# Reading a minibinder's interface with a VOC protein, mutation by mutation

The target is a protein with a VOC (vicinal oxygen chelate) domain. Its binding site combines β-strands with neighboring loops, which the first and third helices of a 90-residue minibinder lie against.

Target sequence: MFDHTGIVVSDLARARAFYDAIGKPLGLVTADNGEQAFIFGKSKAEPIPYLWVGTLRPSYWADGSRTGVNQMHVAFVAPSKDAVDAFHAAGIAAGGTDHGAPGPREGAEGYYGAFLLDPDGNNIEAAFRDNLPYLHAS

Starting binder: ISEAEEDEIDRQYQARMRRAERALIRAQEADRRAGEPGGQERRRRARRDLRDAVADMAAFLRRARRRAGPENGLVRSLIFGFPFFVQNFV

In silico complex, binder last:
Amino acid sequence: MFDHTGIVVSDLARARAFYDAIGKPLGLVTADNGEQAFIFGKSKAEPIPYLWVGTLRPSYWADGSRTGVNQMHVAFVAPSKDAVDAFHAAGIAAGGTDHGAPGPREGAEGYYGAFLLDPDGNNIEAAFRDNLPYLHAS
Amino acid sequence: ISEAEEDEIDRQYQARMRRAERALIRAQEADRRAGEPGGQERRRRARRDLRDAVADMAAFLRRARRRAGPENGLVRSLIFGFPFFVQNFV
Repeated sequence: MFDHTGIVVSDLARARAFYDAIGKPLGLVTADNGEQAFIFGKSKAEPIPYLWVGTLRPSYWADGSRTGVNQMHVAFVAPSKDAVDAFHAAGIAAGGTDHGAPGPREGAEGYYGAFLLDPDGNNIEAAFRDNLPYLHAS
Repeated sequence: ISEAEEDEIDRQYQARMRRAERALIRAQEADRRAGEPGGQERRRRARRDLRDAVADMAAFLRRARRRAGPENGLVRSLIFGFPFFVQNFV
């Protein structure tokens, strides 16, 4: 479904520390893309889907768009409940903010998730869906 | 290809990406200052420099794909990472 998406951050090194930390339990890594950006994704062998994270102002931003004002929500597939728990703890330790403790999410059977704000206020979720086995097939 | 060859390709990619990023920053600054004396000429120069950086990277990536082959993981990642820059910033 997604090929990619992108977020803009104010401090690349600070953002990279956060995304490196949350990536470990999710099986995701950062990779350099110049001095103003990195790619967050599965591997060099699986380059799609990915999240672009960078400091450059996109040409598609409307007037009044600013880092931290146009808060994005992005949810990553987690392989297990333990991965959701580790995502949340690691992100807080790396400069994120709790925005929804790990747990079952109301209104959806088999949905276990956690929410963080990244250092620029983007809302980042890890979600485990135990009743949708195709999401966890390799 | 060898790990050393991949490292060289990556190093050359990153240098070109930095050049493209710097050219973009200058073009965005020149757009903001286009109304100042000499601003239109500086804007045209900055936009040309950006186009040249983009063209140089595109040519490099075509060569890197031929050298490494279509299955190489590094070159695949580079080929997808650069178009994002062009489509969303240039």

All structures and outcomes here come from computation, not laboratory measurement. Mutations are always in the binder, and each trial is compared with the template, the best design so far.

## 1. What does R33D + S77A + N88F do?

Binder R33 has no steady contact, S77 hydrogen-bonds to the backbone of target K44, and N88 touches target S59 and Y60. Predicted affinity holds level. A77 gives up its bond, while F88 keeps the S59 bonds, which use the binder's backbone and need no asparagine.

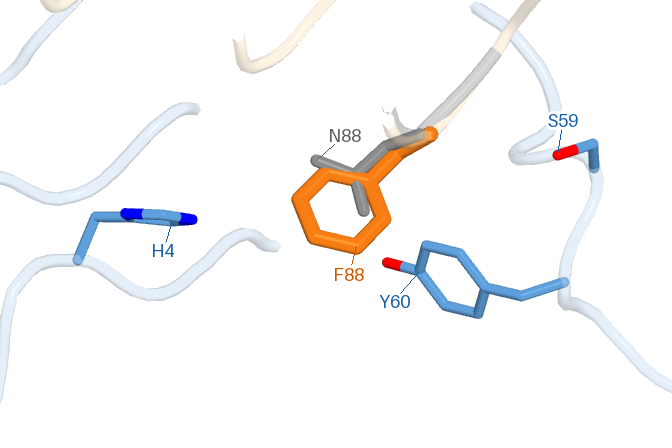
N88F near target H4, S59 and Y60, with the old side chain gray, the new one orange and target residues blue. In every panel, a dashed line is a polar contact in that particular model; the discussion ignores those that don't recur across predictions.

## 2. How does L24F + R76I + S77F fare?

L24 rests on target L56, while R76 and S77 hydrogen-bond to the target backbone at A45 and K44. The calculation has no real preference. F24 stays on L56, I76 meets target P47, and F77 reaches target A31, I39 and K44. New packing may offset the lost bonds.

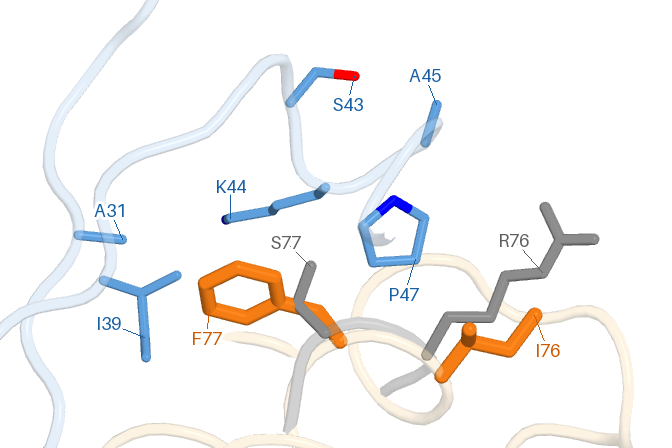
S77F and R76I beside target A31, I39, K44 and P47.

## 3. What happens with R76E alone?

This reverses the charge of the residue bonded to target A45. The score hardly moves. E76 has no steady contact, so that bond appears dispensable.

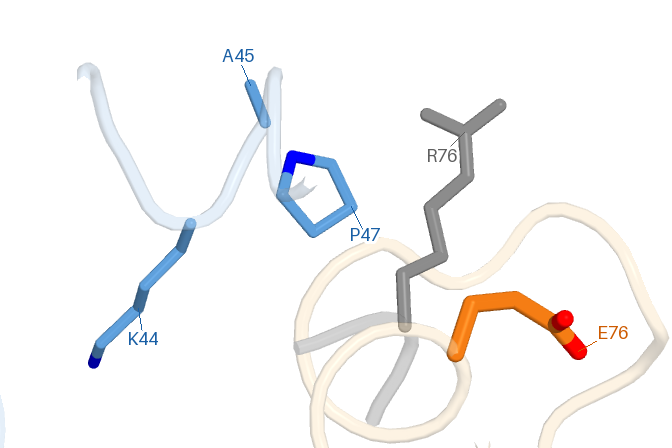
R76E near target K44, A45 and P47.

## 4. Does the length change in Q14N matter?

Q14 lies against target D32 and hydrogen-bonds to the backbone of D32 and G34. The result is a predicted loss. No reliable binding arrangement emerges, but asparagine, one carbon shorter, may be unable to reach those backbone groups.

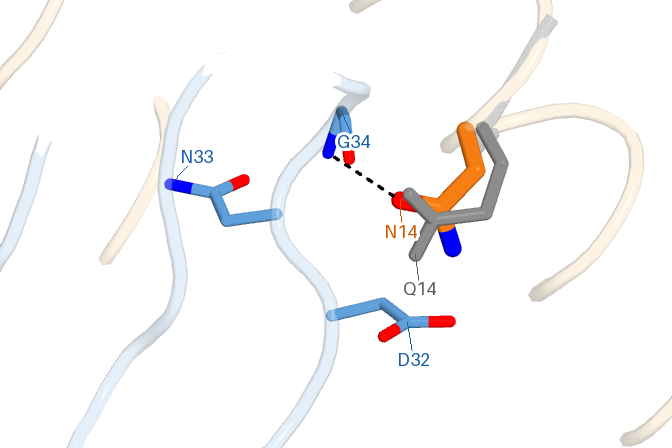
Q14N beside target D32, N33 and G34.

## 5. What comes of E21F + N88Q?

E21 hydrogen-bonds to the backbone of target E35 and Q36, and N88 sits by target S59 and Y60. Predicted affinity falls sharply, and the model cannot place the binder with confidence. Position 88 tolerated a substitution earlier, so suspicion falls on F21, whose ring cannot make those bonds.

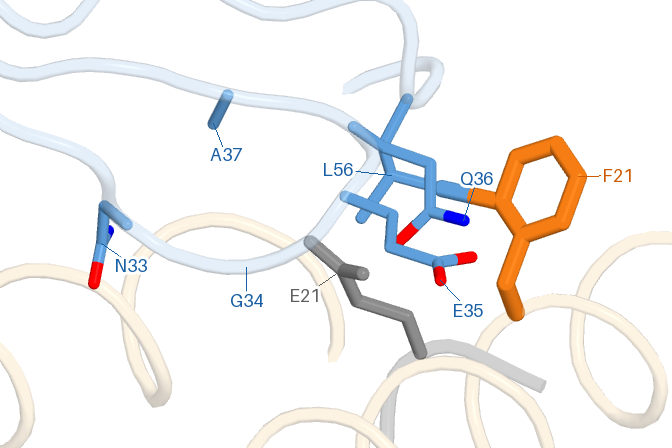
E21F at target G34, E35 and Q36.

## 6. What about E21Q + F80R?

E21 grips the target's G34–Q36 loop, and F80 covers target P47 and I48. The pair is favored by the calculation and becomes the template.

Q21 keeps the backbone bonds and adds one to target N33, plausibly because an amide can donate hydrogen bonds where a carboxylate only accepts. R80 lies along target I39, P47 and Y50. Either mutation could be responsible.

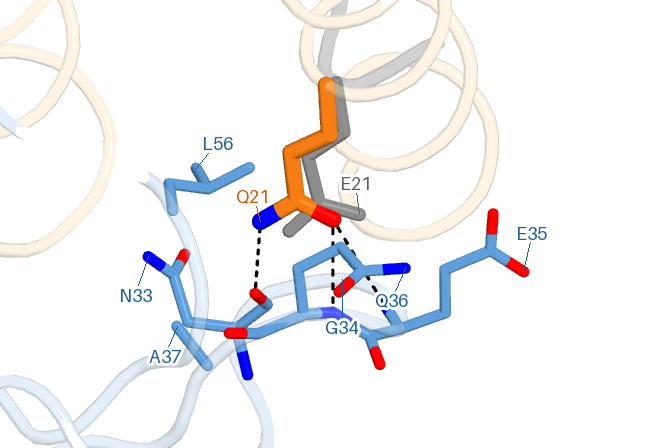
E21Q beside target N33, E35, Q36 and L56.

## 7. Where does R80D + F89Y lead?

R80 leans on target I39, P47 and Y50, while F89 nestles among target W52, L56, R57 and P58. The design is predicted to bind much worse. Y89 keeps its neighbors and adds a hydrogen bond to W52, while D80 loses the packing on I39 and Y50. A short acid may suit that greasy surface poorly, though partly burying tyrosine's hydroxyl could also cost something.

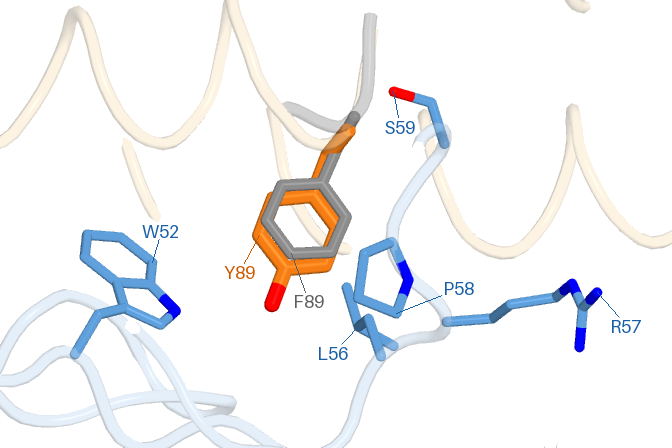
F89Y among target W52, L56, R57 and P58.

## 8. How does G81W compare?

G81, with no side chain, only grazes target N33 and I39. Tryptophan brings a predicted gain and is carried forward. It spreads over target A31, I39, K44, P47 and Y50 and hydrogen-bonds to the P47 backbone, apparently filling a vacant, largely hydrophobic hollow.

Binder D10 also gains a salt bridge to target K44, and in this template R80 pairs with target D3.

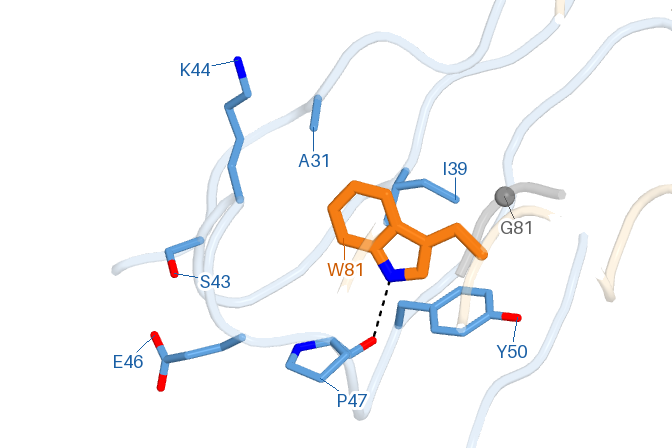
G81W with target A31, I39, K44, P47 and Y50.

## 9. What follows from R80W + W81E + N88W?

R80 pairs with target D3, W81 occupies the hollow, and N88 borders target Y60. A large predicted loss follows. W88 reaches target H4 and G6, but W80 cannot form the salt bridge and E81 touches only target I39. The causes are entangled.

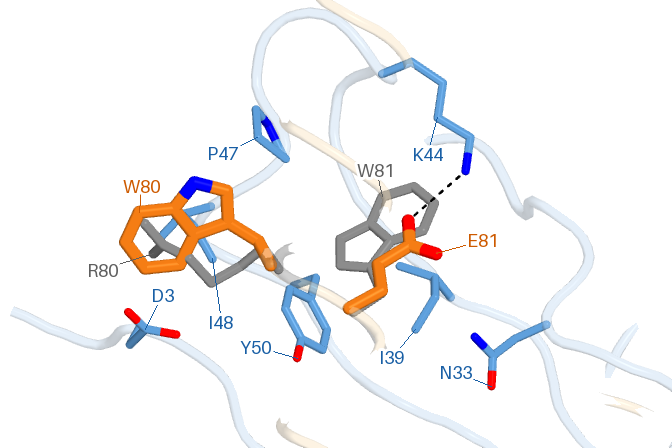
W81E and R80W near target D3, I39, I48 and Y50.

## 10. And W81E by itself?

Only the ring spanning target A31, I39, K44, P47 and Y50 is replaced. This is far inferior by the score. E81 hydrogen-bonds to target N33 but packs only against I39, probably leaving a charge in an underfilled hollow. This mutation could suffice to explain the previous result.

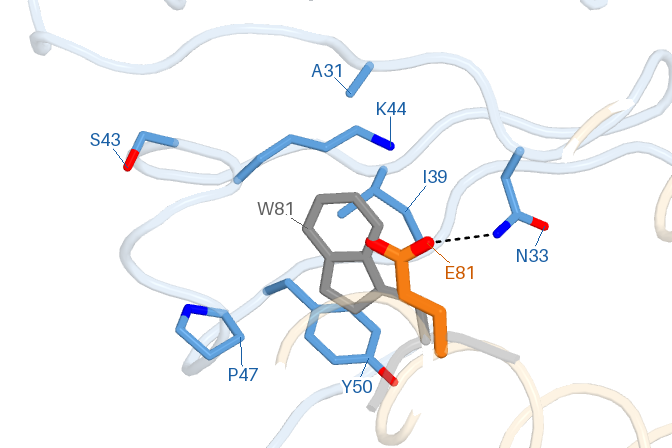
W81E beside target N33, I39 and Y50.

## 11. What is the effect of G73W + S77W + R80L?

G73 skims target K44 and A45, S77 bonds to the K44 backbone, and R80 pairs with target D3. Predicted affinity falls. Both new tryptophans contact K44, which loses its ties to binder D10 and W81, and L80 cannot pair with D3. The added bulk may displace more useful contacts.

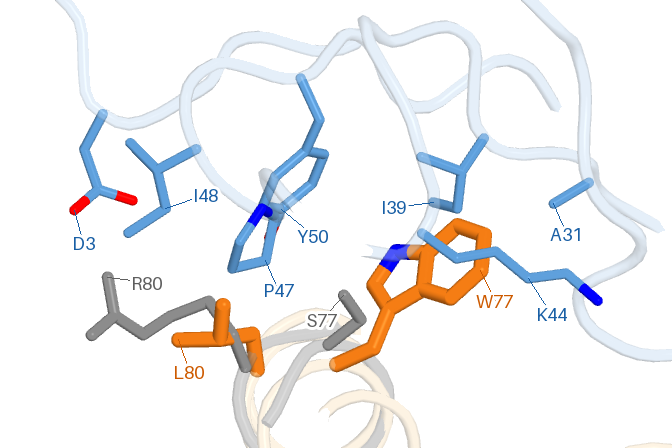
S77W and R80L near target D3, A31, K44 and P47.

## 12. How does Y13V + G73S + R80Q turn out?

Y13 hydrogen-bonds to target N33, G73 is near target K44, and R80 holds target D3. The calculation disfavors the set. S73 meets K44, but V13 has no steady contact, and both the R80 and D10 salt bridges disappear. Lost polar pairings are a plausible cause, though no mutation is isolated.

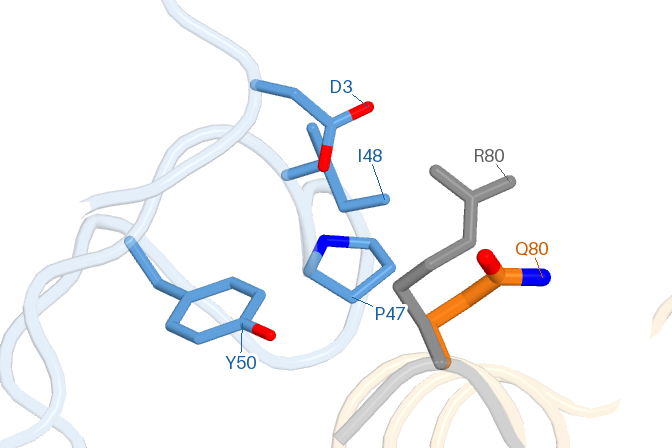
R80Q near target D3, P47 and I48.

## 13. Does E29R + Q87H make a difference?

E29 has no lasting contact, and Q87 just brushes target S59. Predicted binding is essentially unchanged. The replacements are equally uninvolved, as expected at the margins of an interface.

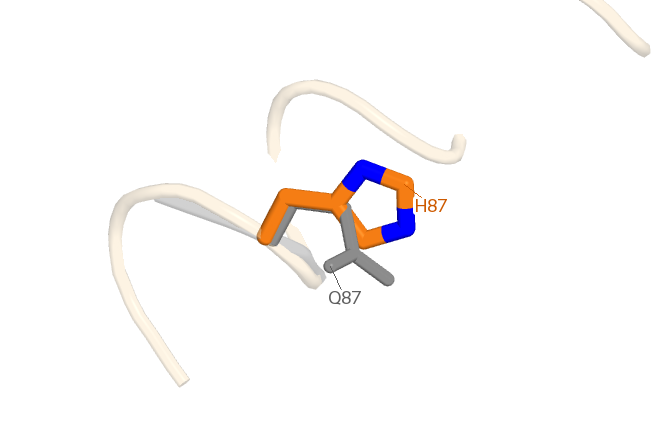
Q87H, with no target residue close enough to draw.

## 14. What does Q21E + W81F change?

Q21 bonds to the backbone of target N33, E35 and Q36, and W81 fills the hollow. The pair is predicted to bind worse. E21 lacks the N33 bond. F81 keeps target I39, P47 and Y50 but misses A31, K44 and the P47 backbone bond. Both retreats may contribute.

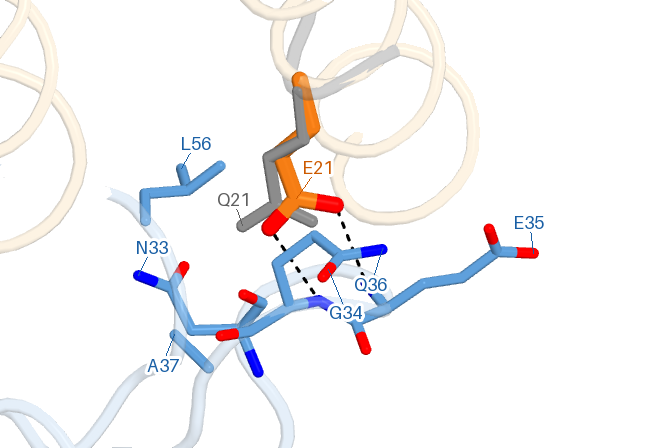
Q21E at target N33, E35 and Q36.

## 15. What does Q21A show?

This removes the amide bonded to the target's N33–Q36 loop. Predicted affinity drops steeply. A21 touches only target L56, and with no other mutation present, the lost grip on the loop is the likely cause.

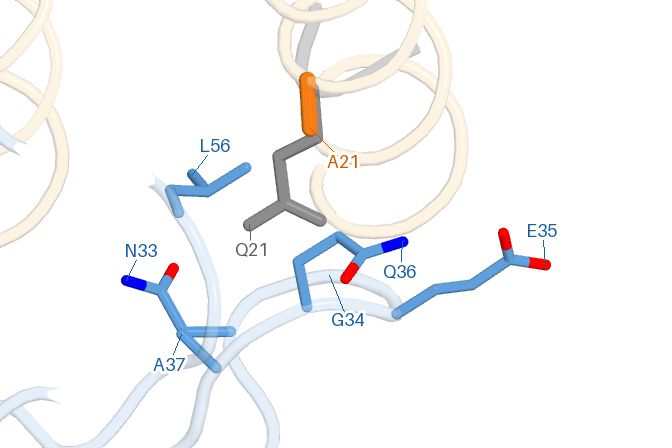
Q21A near target N33, E35, Q36 and L56.

## 16. How does L24Y + R80G + N88I perform?

L24 contacts target L56, R80 reaches target D3, P47 and I48, and N88 adjoins target S59 and Y60. The combination is inferior by the score. Y24 bonds to the backbone of target R57 as binder Q28 lets go of it, and I88 adds target P58. G80 surrenders nearly all contact and may loosen its helix, making it the leading suspect.

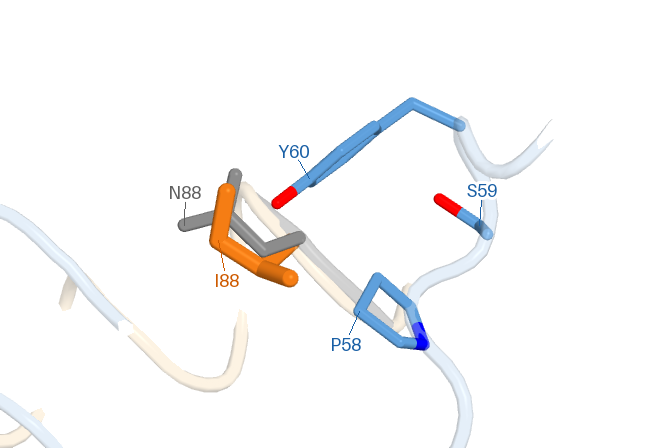
N88I beside target P58, S59 and Y60.

## 17. What results from E5D + I79M + P83I?

None of these residues steadily touches the target. The outcome is a predicted gain, and all three mutations join the template. The new residues make no steady contact either, while W81 trades target P47 for N33, so the contacts offer no clear explanation. Removing a proline might steady the third helix, but that is conjecture.

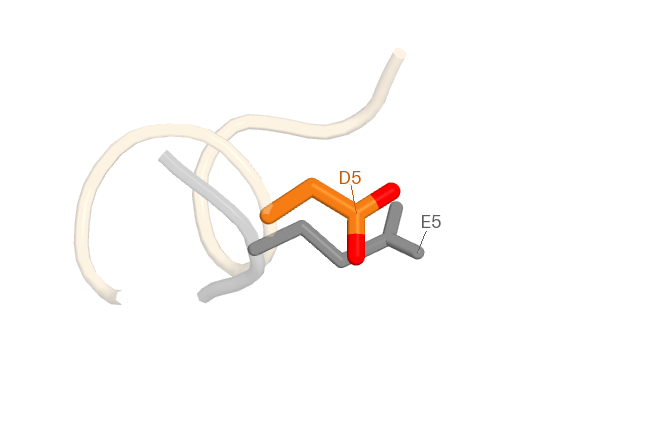
E5D, with no target residue within drawing range.

## 18. How is S77A + F89N received?

S77 bonds to the backbone of target K44, and F89 sits among target W52, L56, R57 and P58. The calculation strongly disfavors the pair. A77 loses its bond, and N89 retains only L56. S77A was part of a neutral trial on an earlier template, so the missing aromatic ring is the likelier cause.

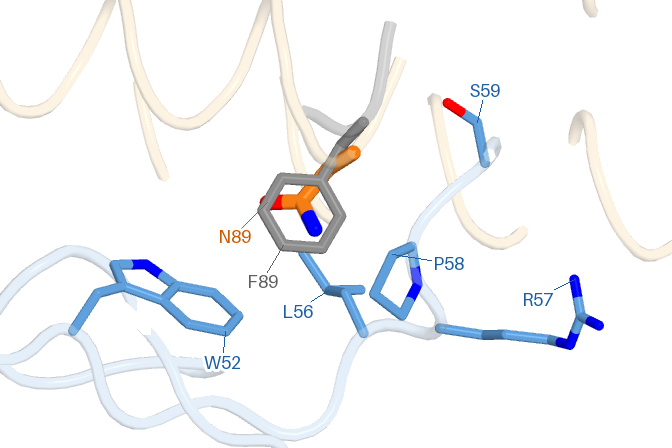
F89N among target W52, L56, R57 and P58.

## What this target wants from a binder

The best design comes from trial 17. It carries E5D + E21Q + I79M + F80R + G81W + P83I, has a confidently modelled interface and is predicted to bind far better than the start.

Final binder: ISEADEDEIDRQYQARMRRAQRALIRAQEADRRAGEPGGQERRRRARRDLRDAVADMAAFLRRARRRAGPENGLVRSLMRWFIFFVQNFV

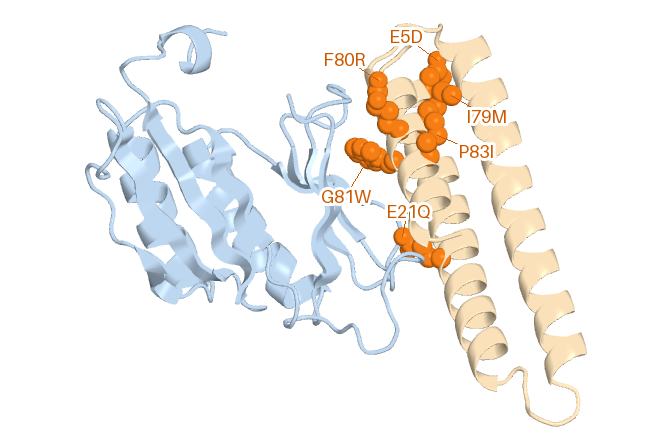
The final complex, with the target pale blue, the binder pale orange and side chains that differ from the start as orange spheres.

On the binder's first helix, the predictions favor long polar side chains that hydrogen-bond to the backbone of the target's D32–Q36 loop. Glutamine suits both 14 and 21, whereas asparagine at 14 and alanine at 21 are disfavored.

On the third helix, they favor tryptophan at 81, filling the hollow by target A31, I39 and Y50. Phenylalanine at 89, against target W52 and L56, and arginine at 80, paired with target D3, also look worth keeping, although neither position was changed alone. Position 76 is forgiving, and 29, 33, 87 and 88 appear so.

The predictions argue most clearly against an acid at 81 or a side chain too short to reach the target's loop. They also caution against a small polar residue at 89 and against bulk that crowds target K44.